User: A tyrosine on one loop of the target, a GIY-YIG domain-containing protein from Hyphomicrobiales, is surrounded by residues of a 76-residue minibinder. What holds it there?

Target: MNARFAATVARAPEIFRQLEASGPIDLKSIGRRKAPGLYAFFENGVCVHVGRTRDIAQRIRSHRAGSHLKATFAFKRARGVLGRVATYTKLGSRAHLMSSDEVFAAEFRRQVALVAAMTVKFVEVEDPLEQHFAEAYCALEWGLDLSEFSTH

Starting binder: NQEKEEVLSEEMIENVLEDAKAMAKDYKLSKKQKKEVLKEIKSLLYFLKDNKIAIGGDTVFDMIEDIIEKAQDESQ

Co-folded model of the target and the binder:
Amino acid sequence: MNARFAATVARAPEIFRQLEASGPIDLKSIGRRKAPGLYAFFENGVCVHVGRTRDIAQRIRSHRAGSHLKATFAFKRARGVLGRVATYTKLGSRAHLMSSDEVFAAEFRRQVALVAAMTVKFVEVEDPLEQHFAEAYCALEWGLDLSEFSTH
Amino acid sequence: NQEKEEVLSEEMIENVLEDAKAMAKDYKLSKKQKKEVLKEIKSLLYFLKDNKIAIGGDTVFDMIEDIIEKAQDESQ
């Protein structure tokens, strides 16, 4: 087995323990903290999302934005609630869902508010390879569908 | 999760590039960096198309965002 691969993979359980043990970050006081690592969203005490970032403050602001290009988790949740299928075609596109379907646009805004109210935990992880393996490890530990962490 | 895995066509690549351009506007990138990022994204999309890789949009846009963020993180 490649020694760097083994060492990188071996970090994932410790990163998970650090993330799980971390205190919730205060989203209103996060400021401009530019730190790379893993973050997790908790809804009613249950982890519903894990992701990677190079800039935690920017990433959290993006998840709380009103744009479907930034608030990607809320957008994914809205598609799930309403059973809307996204494709690459113009009429099936993400932009078209937002511009042409008032019911969907309202659900997206509701999901942005729900995500903004979630508890967020964060652990600094500088190495991108460690981030990738730890993201997958955390998703498995919290029982997330593997498709649910496709956004990072 | 409500998305369709499919092989990109040239028309689909044009649609994705339009969204990628809009996404990149929200990052702190120079005019030169934006041009280089969009060229890299286009190369990725044609690689997926030419190799007939069926892939969902959430995964593609995650890759696109990673490219943009890496360019922004590389301070000049």

Advisor: All structures and outcomes here come from prediction, so real binding may differ. Binder Glu6, Leu8, Met12, Val16 and Val60 enclose target Tyr88, while the backbone of binder residues 55 to 57 hydrogen-bonds to it. Nearby, binder acids meet target arginines and lysines.

User: With the starting design as the reference, what do the swaps Q2L, G56D and D66N do?

Advisor: The trial is predicted to bind worse. Binder Leu2 loses glutamine's hydrogen bonds to target Arg79 and Ala86, and neutral Asn66 gives up the salt bridge to target Arg52, which binder Asp62 takes over. Asp56 keeps its backbone bond to Tyr88. No single swap can be blamed.

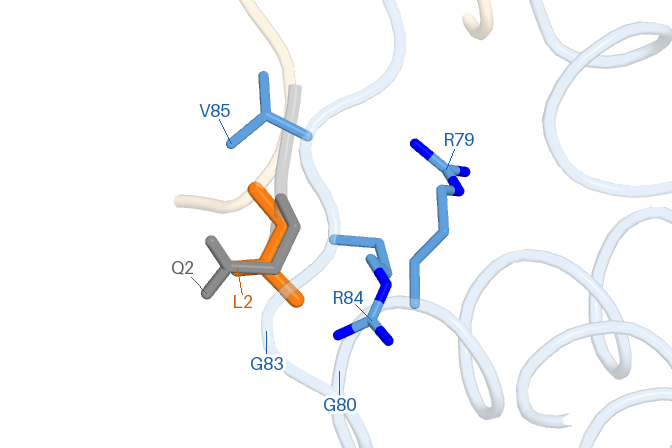
Q2L near target Arg79, Gly80 and Gly83, with the old side chain gray, the new one orange and target residues blue. Dashes in these pictures mark polar contacts in a single prediction; the text goes by what most predictions agree on, which may be fewer bonds.

User: What about Y27W?

Advisor: It is computed to be strongly unfavorable. Binder Tyr27 only grazes target Gln58, yet with tryptophan the complex has no reliable placement. So faint a contact doesn't explain that.

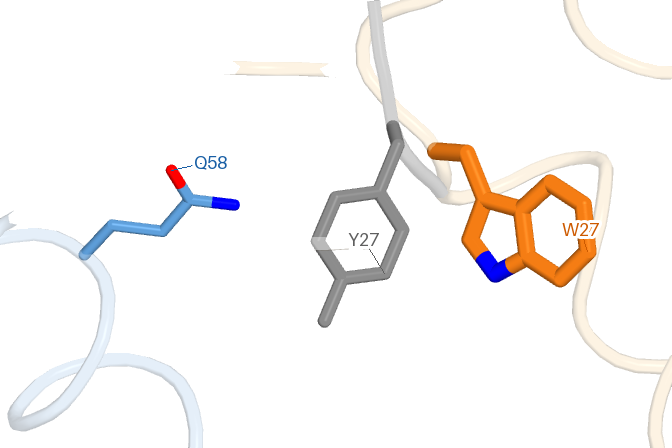
Y27W beside target Gln58.

User: And D73Y?

Advisor: This swap is predicted to bind better and becomes the reference. Binder Asp73 paired with target Lys34; Tyr73 instead rests against target Arg54 and hydrogen-bonds to Glu126. Binder Asp66 and Glu69 also gain contacts with Arg54. An aromatic ring suits arginine's flat charged group and may position it for those acids.

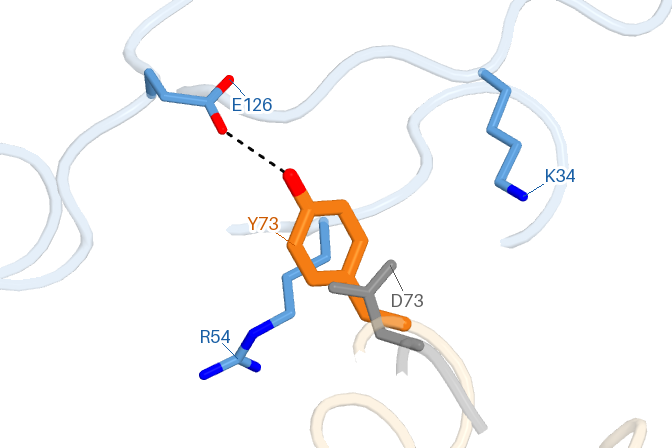
D73Y with target Lys34, Arg54 and Glu126.

User: How do E6R, M12K and G57P fare together?

Advisor: They are predicted to bind far worse, and the binder shifts. Its Arg6 leaves target Tyr88 for the backbone of Ser150. Lys12 still touches Tyr88, but brings charge into a hydrophobic cluster. Pro57, lacking an amide hydrogen, loses glycine's bond to that tyrosine.

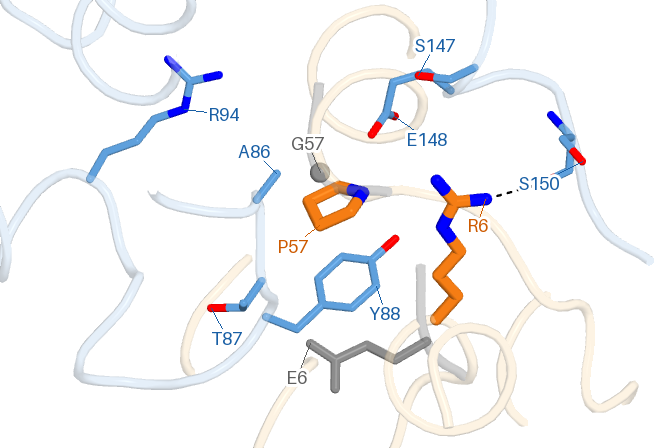
G57P and E6R with target Ala86, Thr87, Tyr88 and Ser150.

User: What does E6R do alone?

Advisor: By itself it is computed to be highly unfavorable, leaving no dependable binding position. Binder Glu6 lay against target Tyr88 and bonded to its backbone. Arginine may be a poor fit on such a positive surface.

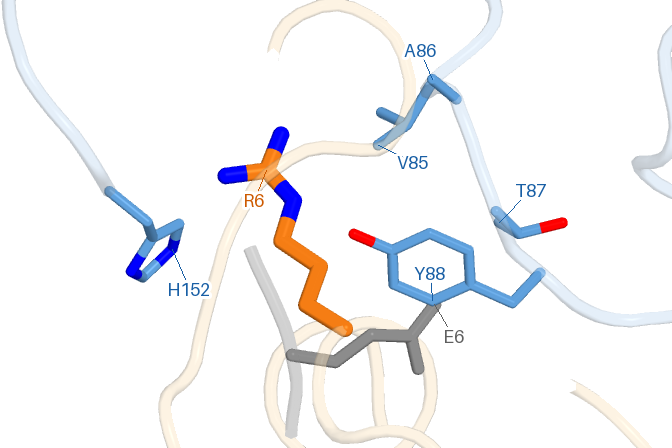
E6R near target Val85 to Tyr88.

User: Suppose the swaps are Q2G, E3R and E69Y.

Advisor: Much worse binding is predicted, with the binder displaced. Its Gly2 loses contact with target Arg79 and Gly80. Arg3 forfeits a salt bridge to target Arg94 and sits near the like-charged Lys76. Tyr69 still touches target Arg54, but lacks glutamate's salt bridges to Arg54 and Arg59.

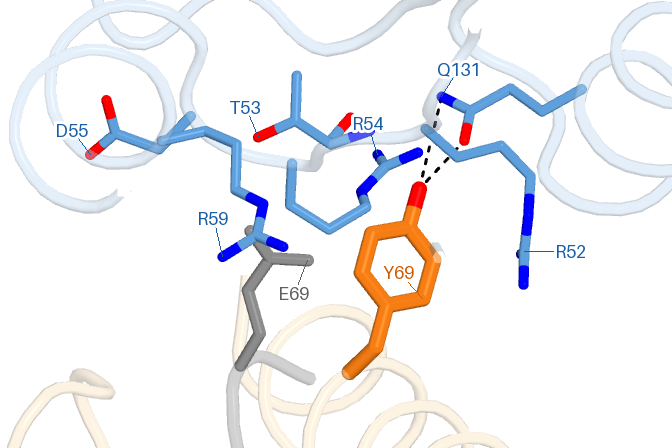
E69Y with target Thr53, Arg54 and Arg59.

User: What happens with L8M, D26N and D66N?

Advisor: The combination is computed to be very unfavorable. Binder Met8 touches target Tyr88 as leucine did. Asn26 loses the salt bridge to target Lys70, and Asn66 trades bridges to Arg52 and Arg54 for a hydrogen bond to Arg59. Losing two negative charges is the likely cost.

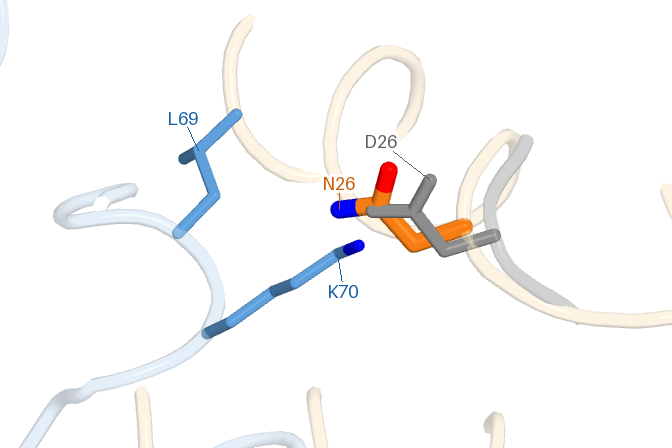
D26N beside target Leu69 and Lys70.

User: How does Y27W behave on the reference carrying Tyr73?

Advisor: It is predicted to bind much worse. Binder Tyr27 now lies against target Gln58, and the larger ring again leaves the complex without a trustworthy arrangement.

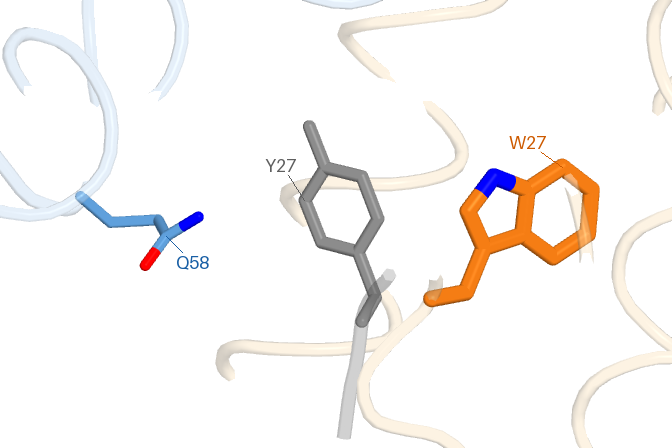
Y27W next to target Gln58.

User: And E5V, D26K and Q72G?

Advisor: These are computed to be strongly unfavorable, with no reliable binding position. Binder Glu5 had no lasting contact, but Asp26 paired with target Lys70 and Gln72 bonded to target Gln58. Lysine could repel the former, and glycine has no side chain to reach the latter.

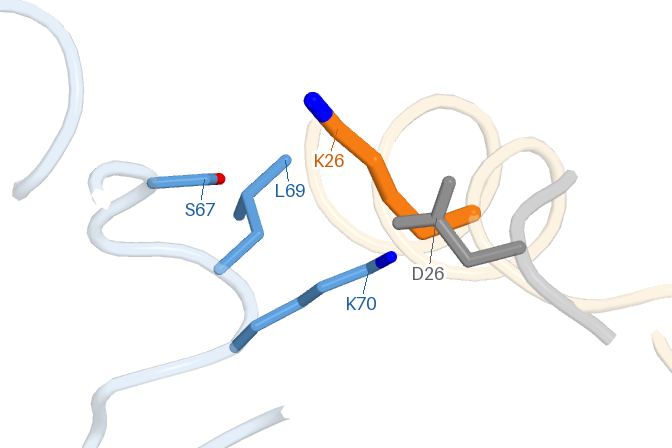
D26K near target Ser67, Leu69 and Lys70.

User: What comes of K4R, E18Q and E65D?

Advisor: The trial is predicted to bind better, so all three swaps join the reference. Binder Asp65 keeps the salt bridge to target Arg59 with a shorter side chain, and position 18 makes no steady contact either way. Arg4 merely brushes the target, losing lysine's backbone bond to Ala86, and binder Glu6 loses its bond to Tyr88. These contacts don't account for the gain.

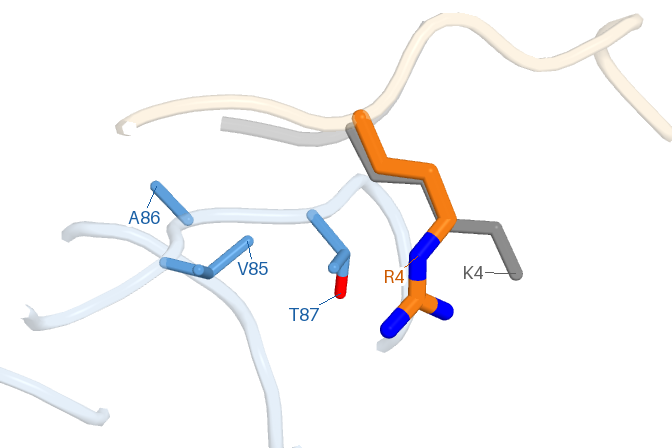
K4R alongside target Val85, Ala86 and Thr87.

User: What if D65Q follows?

Advisor: That swap is computed to be very unfavorable. Binder Gln65 hardly reaches target Arg59, and neighboring Glu69 loses its hydrogen bonds to target Thr53 and Arg54. Both aspartate and glutamate form the bridge at 65, so charge seems to be what matters.

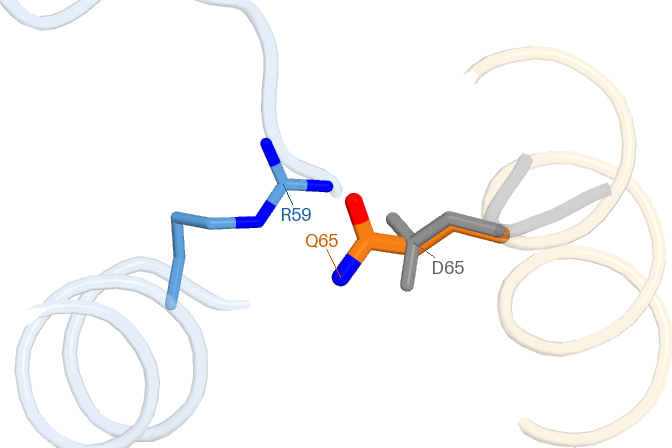
D65Q facing target Arg59.

User: And D65Q with E6R and G57P?

Advisor: Far worse binding is predicted, and the binder moves. Its Arg6 abandons target Tyr88 for a salt bridge with Glu148, Pro57 loses the backbone bond to Tyr88, and Gln65 has no bridge to Arg59. The new ion pair apparently cannot compensate.

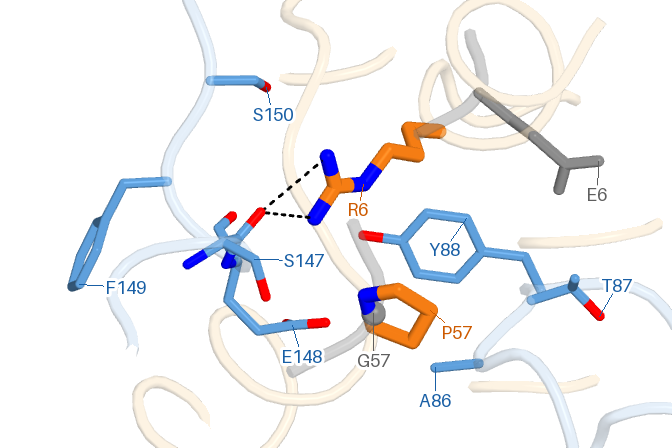
E6R and G57P with target Thr87, Tyr88, Ser147 and Glu148.

User: How about E6R, D19E and Y27W?

Advisor: This set is computed to be highly unfavorable, and its placement is uncertain. Binder Glu6, Asp19 and Tyr27 touched target Tyr88, Leu69 and Gln58, respectively. E6R and Y27W were each costly alone, so little can be said about D19E.

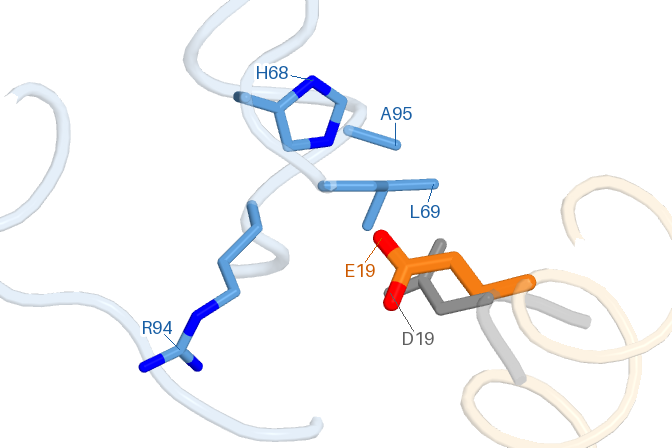
D19E, laid onto the earlier design's pose, near target His68, Leu69 and Arg94.

User: What does Y27W alone do to the present reference?

Advisor: It is predicted to bind far worse. Binder Trp27 loses tyrosine's contact with target Gln58, and binder Gln2 lets go of Arg79 and Ala86. The bulkier ring may disturb how the binder sits, though the contacts don't show how.

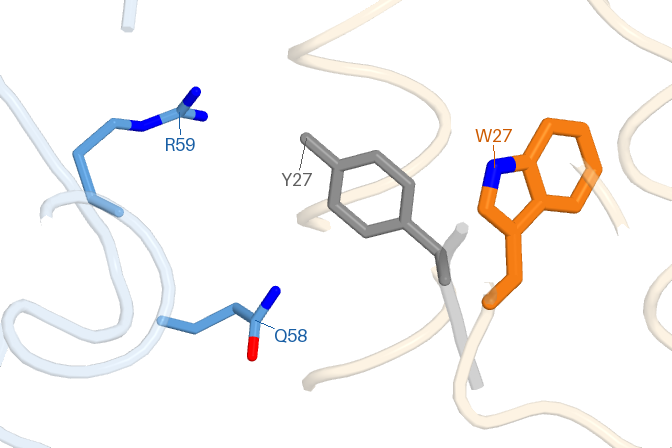
Y27W near target Gln58 and Arg59.

User: And Y27W with M12K and G57P?

Advisor: Together they are computed to be strongly unfavorable. Binder Trp27 again has no stable partner, Lys12 replaces methionine against target Tyr88, and Pro57 touches that loop without glycine's hydrogen bond. Since Y27W is costly alone, the others' share is unknown.

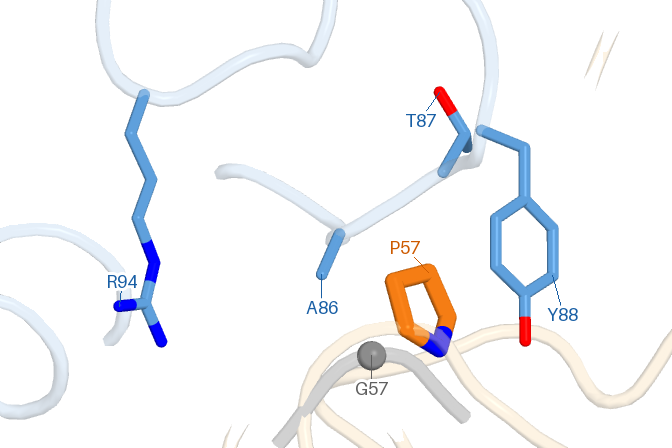
G57P against target Ala86, Thr87 and Tyr88.

User: What is the effect of R4T, Y27T and D66W?

Advisor: The variant is predicted to bind much worse and has no dependable position. Binder Arg4 made only faint contact, but Tyr27 touched target Gln58, and Asp66 bridged Arg52 and Arg54. Bulky, uncharged tryptophan cannot replace those ion pairs, which is one possible cause.

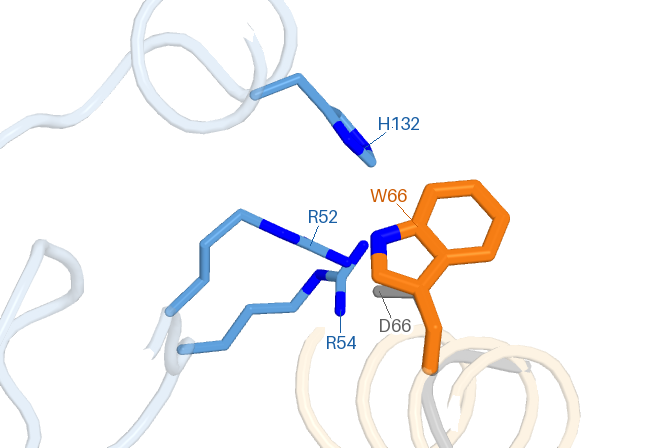
D66W, laid onto the earlier design's pose, with target Arg52, Arg54 and His132.

User: And F61M?

Advisor: It is computed to be very unfavorable. Binder Phe61 lies against target Arg94, which Met61 scarcely reaches, and binder Met23 loses target Leu69. A flat ring probably supports arginine better than a flexible chain does.

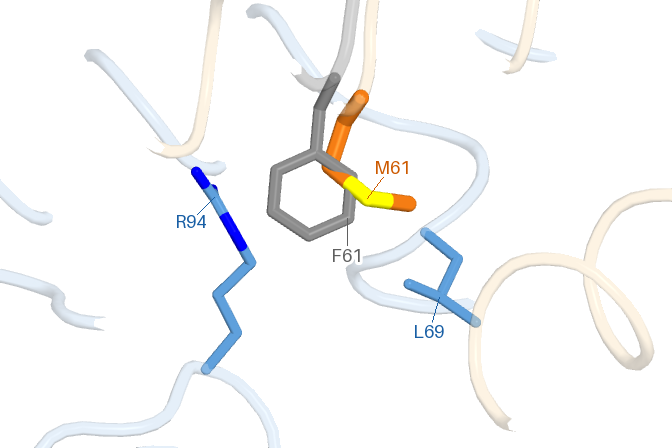
F61M with target Leu69 and Arg94.

User: Which design comes out best?

Advisor: The one carrying D73Y, K4R, E18Q and E65D. It is predicted to bind far better than the start, with a confidently modelled interface.

Final binder: NQEREEVLSEEMIENVLQDAKAMAKDYKLSKKQKKEVLKEIKSLLYFLKDNKIAIGGDTVFDMIDDIIEKAQYESQ

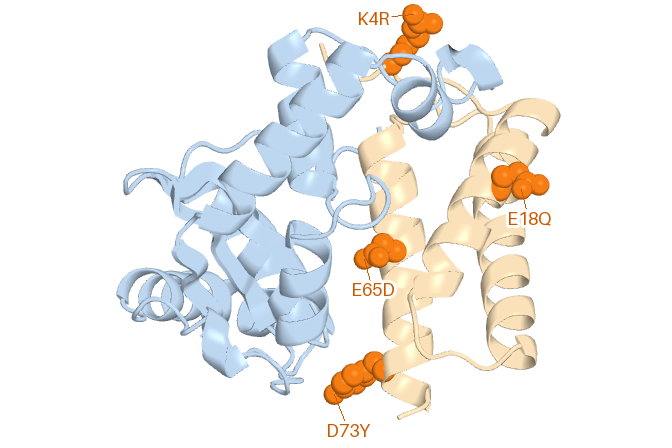
The final complex, with the target pale blue, the binder pale orange and side chains that differ from the start as orange spheres.

User: So what does this target want from a binder?

Advisor: The predictions favor enclosing target Tyr88 with hydrophobic side chains at binder positions 8, 12, 16 and 60, alongside Glu6 and backbone hydrogen bonds from 55 to 57. They favor acids facing the target's arginines: binder Asp58 at Arg79 and Arg94, Asp65 at Arg59, Asp66 at Arg52 and Arg54, and Glu69 at Arg54 and Arg59. Of these, only position 65 was tested alone. Aromatic rings suit two of the arginines, with binder Phe61 on Arg94 and Tyr73 on Arg54.

The predictions argue against arginine at binder position 6, tryptophan at 27, methionine at 61 and a neutral amide at 65. Proline at 57, lysine at 12 and removing the acid at 26, 66 or 69 also look risky, though those swaps appear only in combinations.